A minibinder for a putative pre-16S rRNA nuclease

The starting design is a 64-residue minibinder that rests its strands and a helix against a putative pre-16S rRNA nuclease from Candidatus Uhrbacteria. All structures and binding effects described here come from computation, not experiment.

Target sequence: MTRVLGIDFGTKRLGLAFGDPLTGVAVPIDTVELHGNDPVKVVWGMIERDGYDHVVVGAPSDPTSKLHQAVVAFAKQLRNVSGITVTLVDEHLTTNIADQLAREHGGASHDDSLAAMLIVEEFLHEIASRFTKASRDKSQRSQ

Starting binder sequence: ERRVSVRVRAFKEGLLITVTLYEEDGDYILRIETSDGEVQTQRVKLGGMSREQIIRFFERALAQ

The predicted pose of the binder on its target:
């Protein structure tokens, strides 16, 4: 049973979302204020409490930005303490979709949990594409 | 006690998927059930989202 935690990383706040690769469901969970706490410790506590098997983190497109460097450091540290797979997703594509969805639902473009949900959706679409190909091949073999 | 706020069903990849959102103690609990008997739950806040927005999110998620 695989439970995916998606993160829209910020230095002051984390946007959080949940994903289920089996069903393709992605939903926003919450936004968490860090209040100066270590984001690795905060997320590790969530993993211990809720039992996530995979973490997906949005990464800014500009690799020279301080935020991009912070995401990379966060992912490395989280992998080290948790042993869980942490995957980075390029936010360039998800940010455009998040803005479109926010406009369609009458909300502001800054709902961090919605951005996290779109990060999870991109990840789930990528791995579902691999599953769909495998399922099609298996069906053809059984003939 | 537990009140169902939203329920959406879809058939996908040979499974009937039921996504239910319950209200419990001022929070929401997401329940995902598949016809093969698997059940998952996740506590979610969904602050600032209307019921209609939540329905559209579930419909979009299952249509993917």
């Amino acid at each position: 049973m695989t439970r995916v935690l998606g993160i829209d990383f910020g230095t002051k706040r984390l946007g959080l979302a949940f994903g289920d690769p089996l069903t393709g469901v992605a939903v926003p969970i919450d936004t968490v204020e860090l209040h100066g706490n270590d984001p690795v410790k905060v997320v590790w506590g969530m993993i211990e409490r809720d039992g996530y098997d995979h973490v997906v983190v949005g990464a800014p497109s500009d690799p020279t930005s301080k935020l991009h460097q912070a995401v990379v450091a966060f992912a490395k540290q989280l992998r080290n303490v948790s042993g869980i797979t942490v995957t980075l997703v390029d936010e360039h594509l998800t940010t455009n979709i998040a803005d479109q969805l926010a406009r369609e639902h009458g909300g502001a473009s800054h709902d961090d949990s919605l951005a996290a949900m779109l990060i999870v959706e991109e990840f789930l679409h990528e791995i579902a594409s691999r599953f769909t190909k495998a399922s099609r091949d298996k069906s053809q073999r059984s003939q | 006690e537990r009140r169902v706020s939203v329920r959406v069903r879809a058939f996908k990849e040979g499974l009937l998927i039921t996504v239910t959102l319950y209200e419990e103690d001022g929070d929401y609990i997401l329940r995902i059930e598949t016809s093969d008997g698997e059940v998952q739950t996740q506590r979610v806040k969904l602050g600032g989202m209307s019921r209609e927005q939540i329905i559209r999110f579930f419909e979009r998620a299952l249509a993917q």

On the binder's fourth strand, Gln40 and Gln42 hydrogen-bond to target Arg3, and Gln42 also bonds to target Tyr52. From the third strand, Leu30 and Ile32 cover a largely nonpolar patch formed by target Phe18, Thr23, Val25 and Val27. The binder's helix sets Phe57 against target His105 and Leu114, while its Arg60 forms a salt bridge with target Glu121. Each variant is made from the best design so far, the incumbent, and compared with it.

What does aspartate in place of the binder's Gln40 do? The modelled interaction gets weaker, and the starting design stays. Glutamine at this fourth-strand position lies against target Met1 and hydrogen-bonds to Arg3. A negative charge might seem a natural partner for that arginine, but aspartate is shorter and may not reach it. The variant cannot be placed reliably on the target, so this remains conjecture.

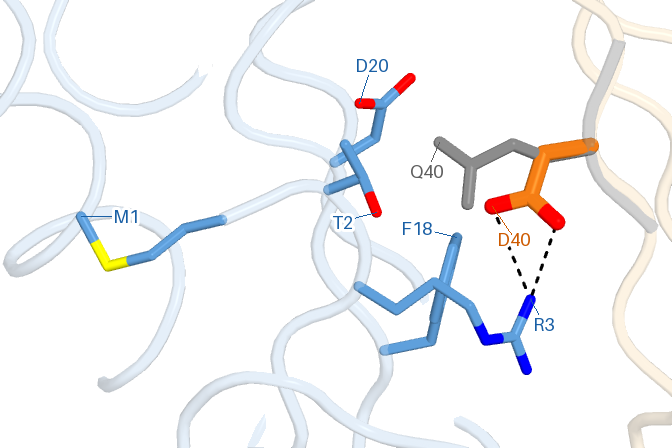
Aspartate (orange) in place of binder Gln40 (gray), with target Met1, Thr2, Arg3, Phe18 and Asp20 in blue. Dashes in these pictures mark polar contacts in a single prediction; the text counts only contacts that most of the models share.

How does phenylalanine in place of Gln40 fare? It too weakens the modelled interaction, and glutamine is kept. Again no dependable binding arrangement emerges. The ring cannot reproduce the hydrogen bond to target Arg3, and together the two substitutions suggest that this position needs both length and a polar tip.

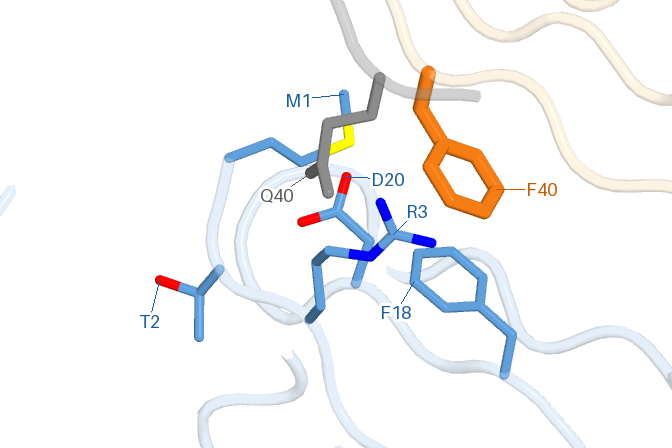
Phenylalanine in place of binder Gln40, with target Met1, Arg3 and Phe18.

What follows from valine in place of Leu62, in the binder's helix? The modelled interaction is about the same, so the incumbent stands. Either side chain only grazes target Val25, leaving little to gain or lose. Elsewhere, binder Gln40 gains a bond to the backbone of target Thr2 and binder Met49 meets target His105, while binder Leu46 leaves target Pro28.

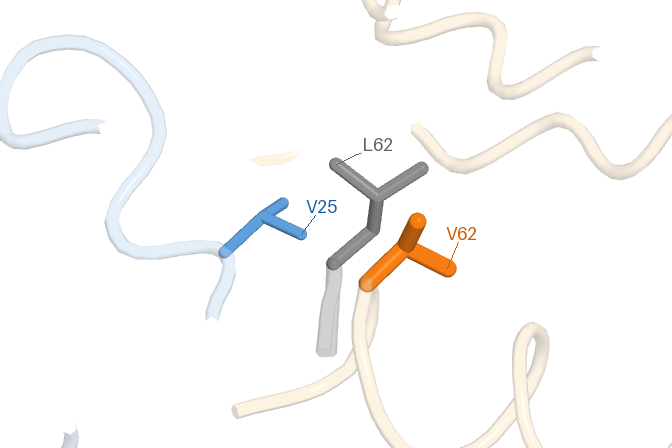
Valine in place of binder Leu62, with target Val25.

What about arginine in place of Asp36, in a binder loop? The modelled interaction gets much stronger, and this variant becomes the incumbent. Aspartate has no lasting contact with the target, and arginine merely brushes target Leu22. Binder Gln40 picks up target Phe18 and the Thr2 backbone, while binder Phe57 loses target His105. These contacts hardly explain so large a gain. Reversing the charge may suit a surface that includes target Asp20, although no new salt bridge appears.

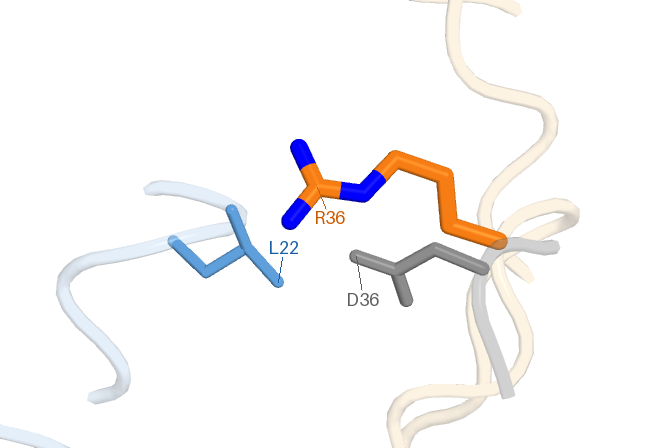
Arginine in place of binder Asp36, with target Leu22.

What happens with phenylalanine in place of Gln42, on the binder's fourth strand? The modelled interaction becomes far weaker, and the substitution is dropped. Glutamine hydrogen-bonds to target Arg3 and Tyr52 while fitting against Phe18, Ile29 and Tyr52. With phenylalanine, the binder's placement is uncertain. Despite the aromatic neighbors, a bulky ring lacking those bonding groups probably fits poorly.

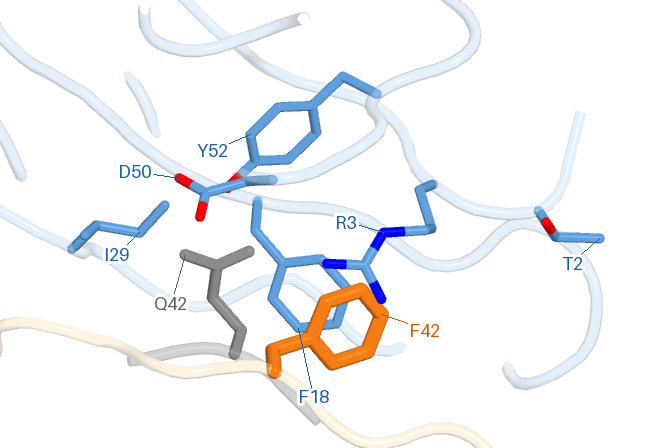
Phenylalanine in place of binder Gln42, with target Arg3, Phe18, Ile29 and Tyr52.

And phenylalanine in place of Ile32, on the binder's third strand? This greatly weakens the modelled interaction, so isoleucine stays. Isoleucine sits against target Asp20, Thr23 and Val25. The ring keeps Val25 and reaches Phe18 but gives up Asp20 and Thr23. Binder Gln42 also stops packing against target Tyr52, though binder Gln40 gains target Met1. The larger side chain may disturb how the neighboring strand is seated.

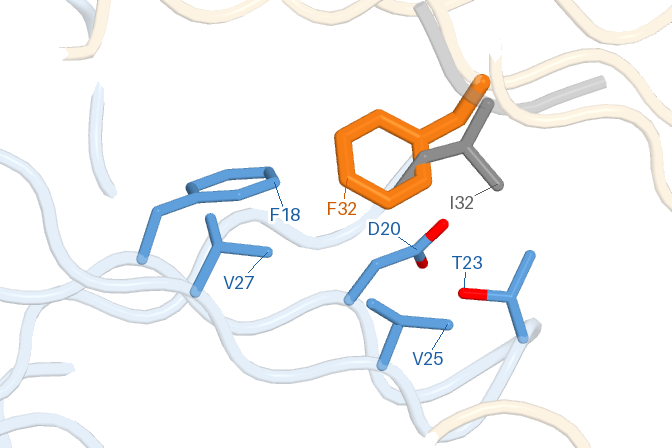
Phenylalanine in place of binder Ile32, with target Phe18, Asp20, Thr23 and Val25.

How does the binder's helix take methionine in place of Phe57? The modelled interaction gets stronger, and Met57 joins Arg36 in the incumbent. Phenylalanine contacts target Leu114 and Met117, whereas methionine contacts Pro28 and Met117. Binder Arg60 also settles against target Leu101, and binder Gln40 against target Arg3. A flexible nonpolar chain plausibly follows this surface better than a rigid ring does.

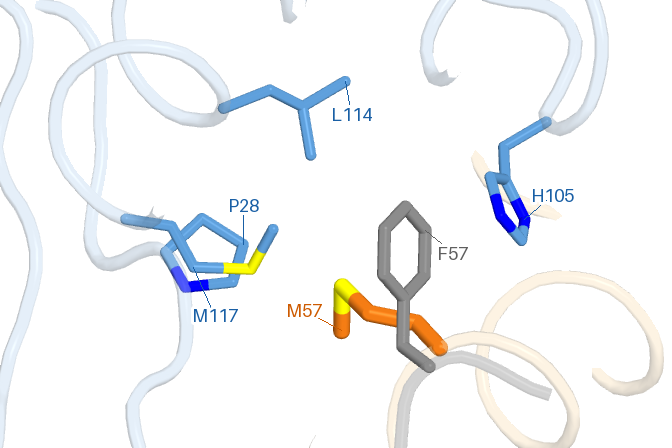
Methionine in place of binder Phe57, with target Pro28, His105, Leu114 and Met117.

What is the effect of valine in place of Leu30, on the binder's third strand? It strengthens the modelled interaction and is carried forward. Both residues rest on target Val27, so the contacts do not explain the difference. Valine's branching next to the backbone generally favors strands, and it may steady this one while preserving the nonpolar contact.

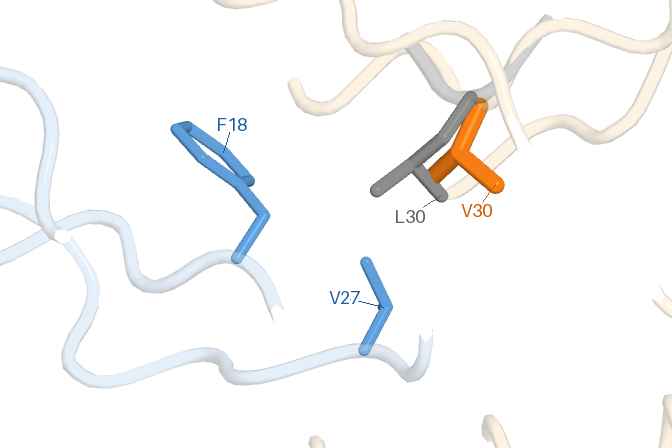
Valine in place of binder Leu30, with target Phe18 and Val27.

What comes of phenylalanine in place of Glu38, on the binder's fourth strand? The modelled interaction is essentially unchanged, and glutamate remains. Each side chain lies against target Leu22. Offering that leucine a more hydrophobic partner brings no evident benefit, perhaps because glutamate's own carbon chain already provides enough contact.

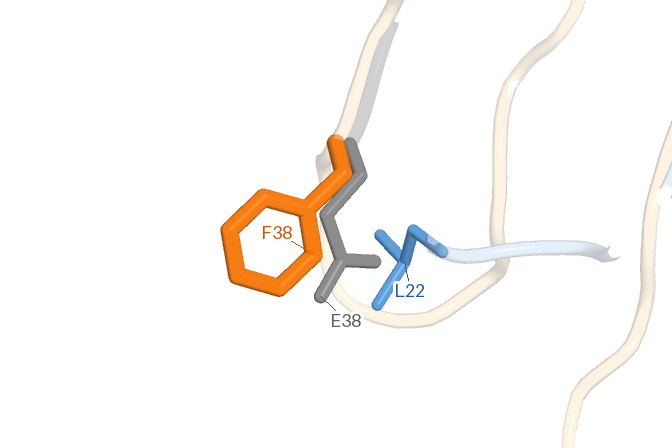
Phenylalanine in place of binder Glu38, with target Leu22.

How does glycine in place of the binder's Gln42 compare? The modelled interaction is weaker, and the incumbent holds. The hydrogen bonds to target Arg3 and Tyr52 disappear along with the side chain, leaving only faint contact with Arg3 and Phe18. Binder Val30 gains target Phe18 as binder Gln40 loses it. Since both a ring and the absence of a side chain do worse here, glutamine's combination of fit and hydrogen bonding seems to be what counts.

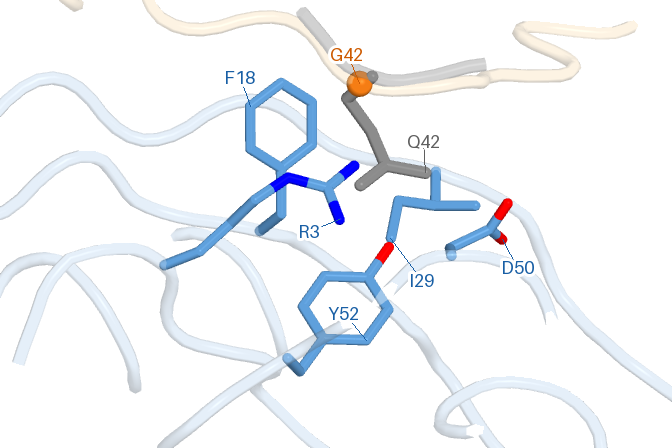
Glycine in place of binder Gln42, with target Arg3, Phe18, Ile29 and Tyr52.

What does arginine in place of the binder's Val30 bring? A far weaker modelled interaction results, so valine is retained. Valine meets target Val27, whereas the arginine variant has no trustworthy docked position from which to read contacts. A long, charged side chain is probably hard to bury on this nonpolar patch, where compact valine also outperforms leucine.

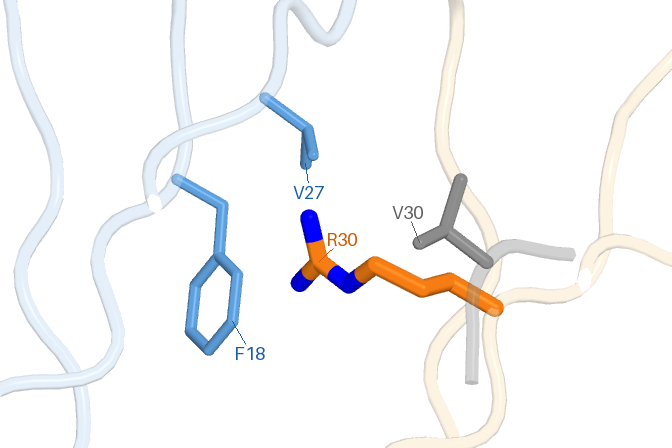
Arginine in place of binder Val30, laid onto the earlier design's pose, with target Phe18 and Val27.

What about valine in place of Thr41, on the binder's fourth strand? The modelled interaction holds level, and threonine stays. Both residues hydrogen-bond to target Arg3 through the backbone. Valine has nearly threonine's shape, so the result suggests that the hydroxyl group adds little.

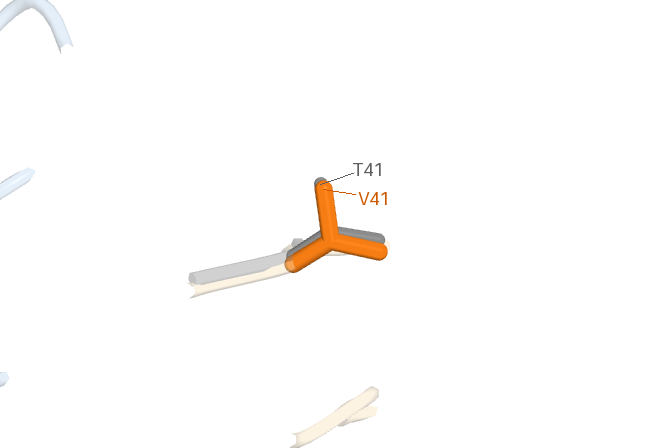
Valine in place of binder Thr41, with no target residue near enough to be drawn.

How does leucine in place of Met49, in a binder loop, turn out? The modelled interaction scarcely moves, and the substitution is not adopted. Methionine leans on target His105, while leucine finds no consistent partner. Binder Arg43 also comes near the similarly charged target Arg49. Neither change carries a clear cost, which suggests that the methionine contact is dispensable.

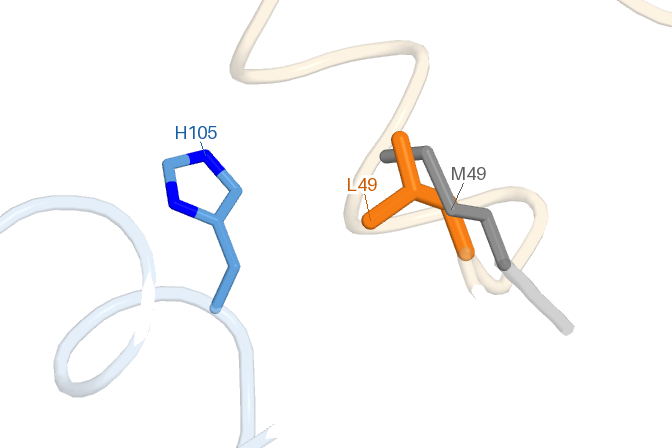
Leucine in place of binder Met49, with target His105.

What happens with histidine in place of Lys45, another binder loop residue? The modelled interaction stays much as it is, as does the incumbent. Histidine, like lysine, touches target Asp30 and makes a hydrogen bond from its backbone to that of target Ile29. That bond uses no side-chain atoms, which probably accounts for the tolerance.

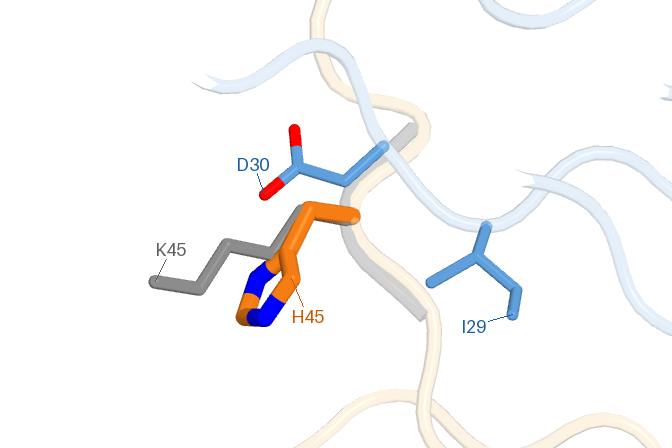
Histidine in place of binder Lys45, with target Ile29 and Asp30.

What does tryptophan in place of the binder's Arg36 do? It leaves the modelled interaction about equal, and arginine is kept. Arginine's glancing contact with target Leu22 goes, and tryptophan makes no persistent contact of its own. Because a neutral residue serves as well, the earlier gain in this loop probably owes more to removing aspartate than to adding a positive charge.

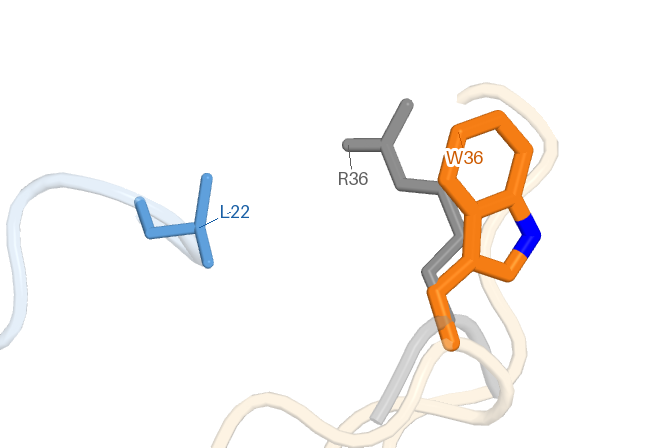
Tryptophan in place of binder Arg36, with target Leu22.

How does threonine in place of Ile17, on the binder's second strand, fare? There is no appreciable change in the modelled interaction, so isoleucine remains. Both branched side chains sit against target Thr23, which may be all this position requires. Binder Lys12 loses its bond to the backbone of that threonine, and binder Arg43 approaches target Arg49, without an evident penalty.

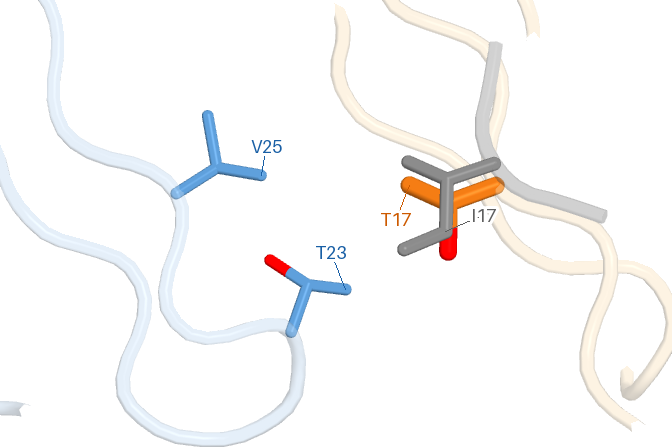
Threonine in place of binder Ile17, with target Thr23 and Val25.

The best design overall carries valine in place of Leu30, arginine in place of Asp36 and methionine in place of Phe57. Its modelled interaction is much stronger than that of the starting design, and its interface is predicted with confidence.

Final binder sequence: ERRVSVRVRAFKEGLLITVTLYEEDGDYIVRIETSRGEVQTQRVKLGGMSREQIIRMFERALAQ

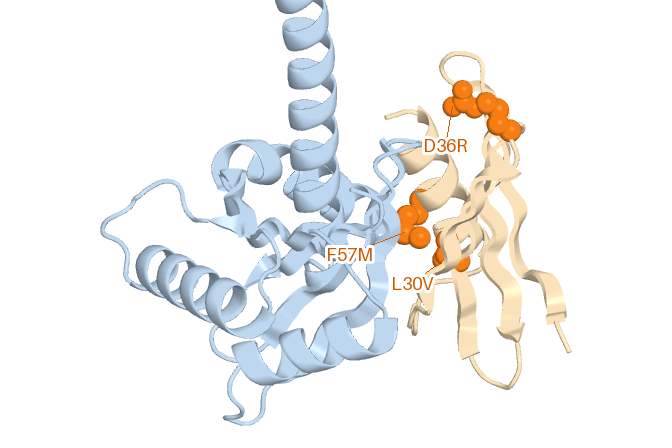
The final complex, with the target pale blue, the binder pale orange, and the substituted Val30, Arg36 and Met57 side chains as orange spheres.

The predictions favor a binder that meets this target with a hydrogen-bonding strand beside a closely fitted nonpolar patch. Glutamine is preferred at binder positions 40 and 42, where the pair bonds to target Thr2, Arg3 and Tyr52 and lies against Phe18. Branched nonpolar residues suit the adjacent strand, with binder Val30 on target Val27 and binder Ile32 on target Phe18, Thr23 and Val25. In the helix, flexible methionine is favored over phenylalanine at position 57, facing target Pro28 and Met117.

Backbone hydrogen bonds at binder positions 41 and 45 survive the side-chain changes tried, and positions 17, 38, 49 and 62 also tolerate theirs. The final model has salt bridges from binder Arg43 to target Asp50 and from binder Arg60 to target Glu121, though no variant tests their worth. On the binder, the predictions argue against aspartate at 36, aspartate or phenylalanine at 40, glycine at 42 and, especially, phenylalanine at 32 or 42 and arginine at 30.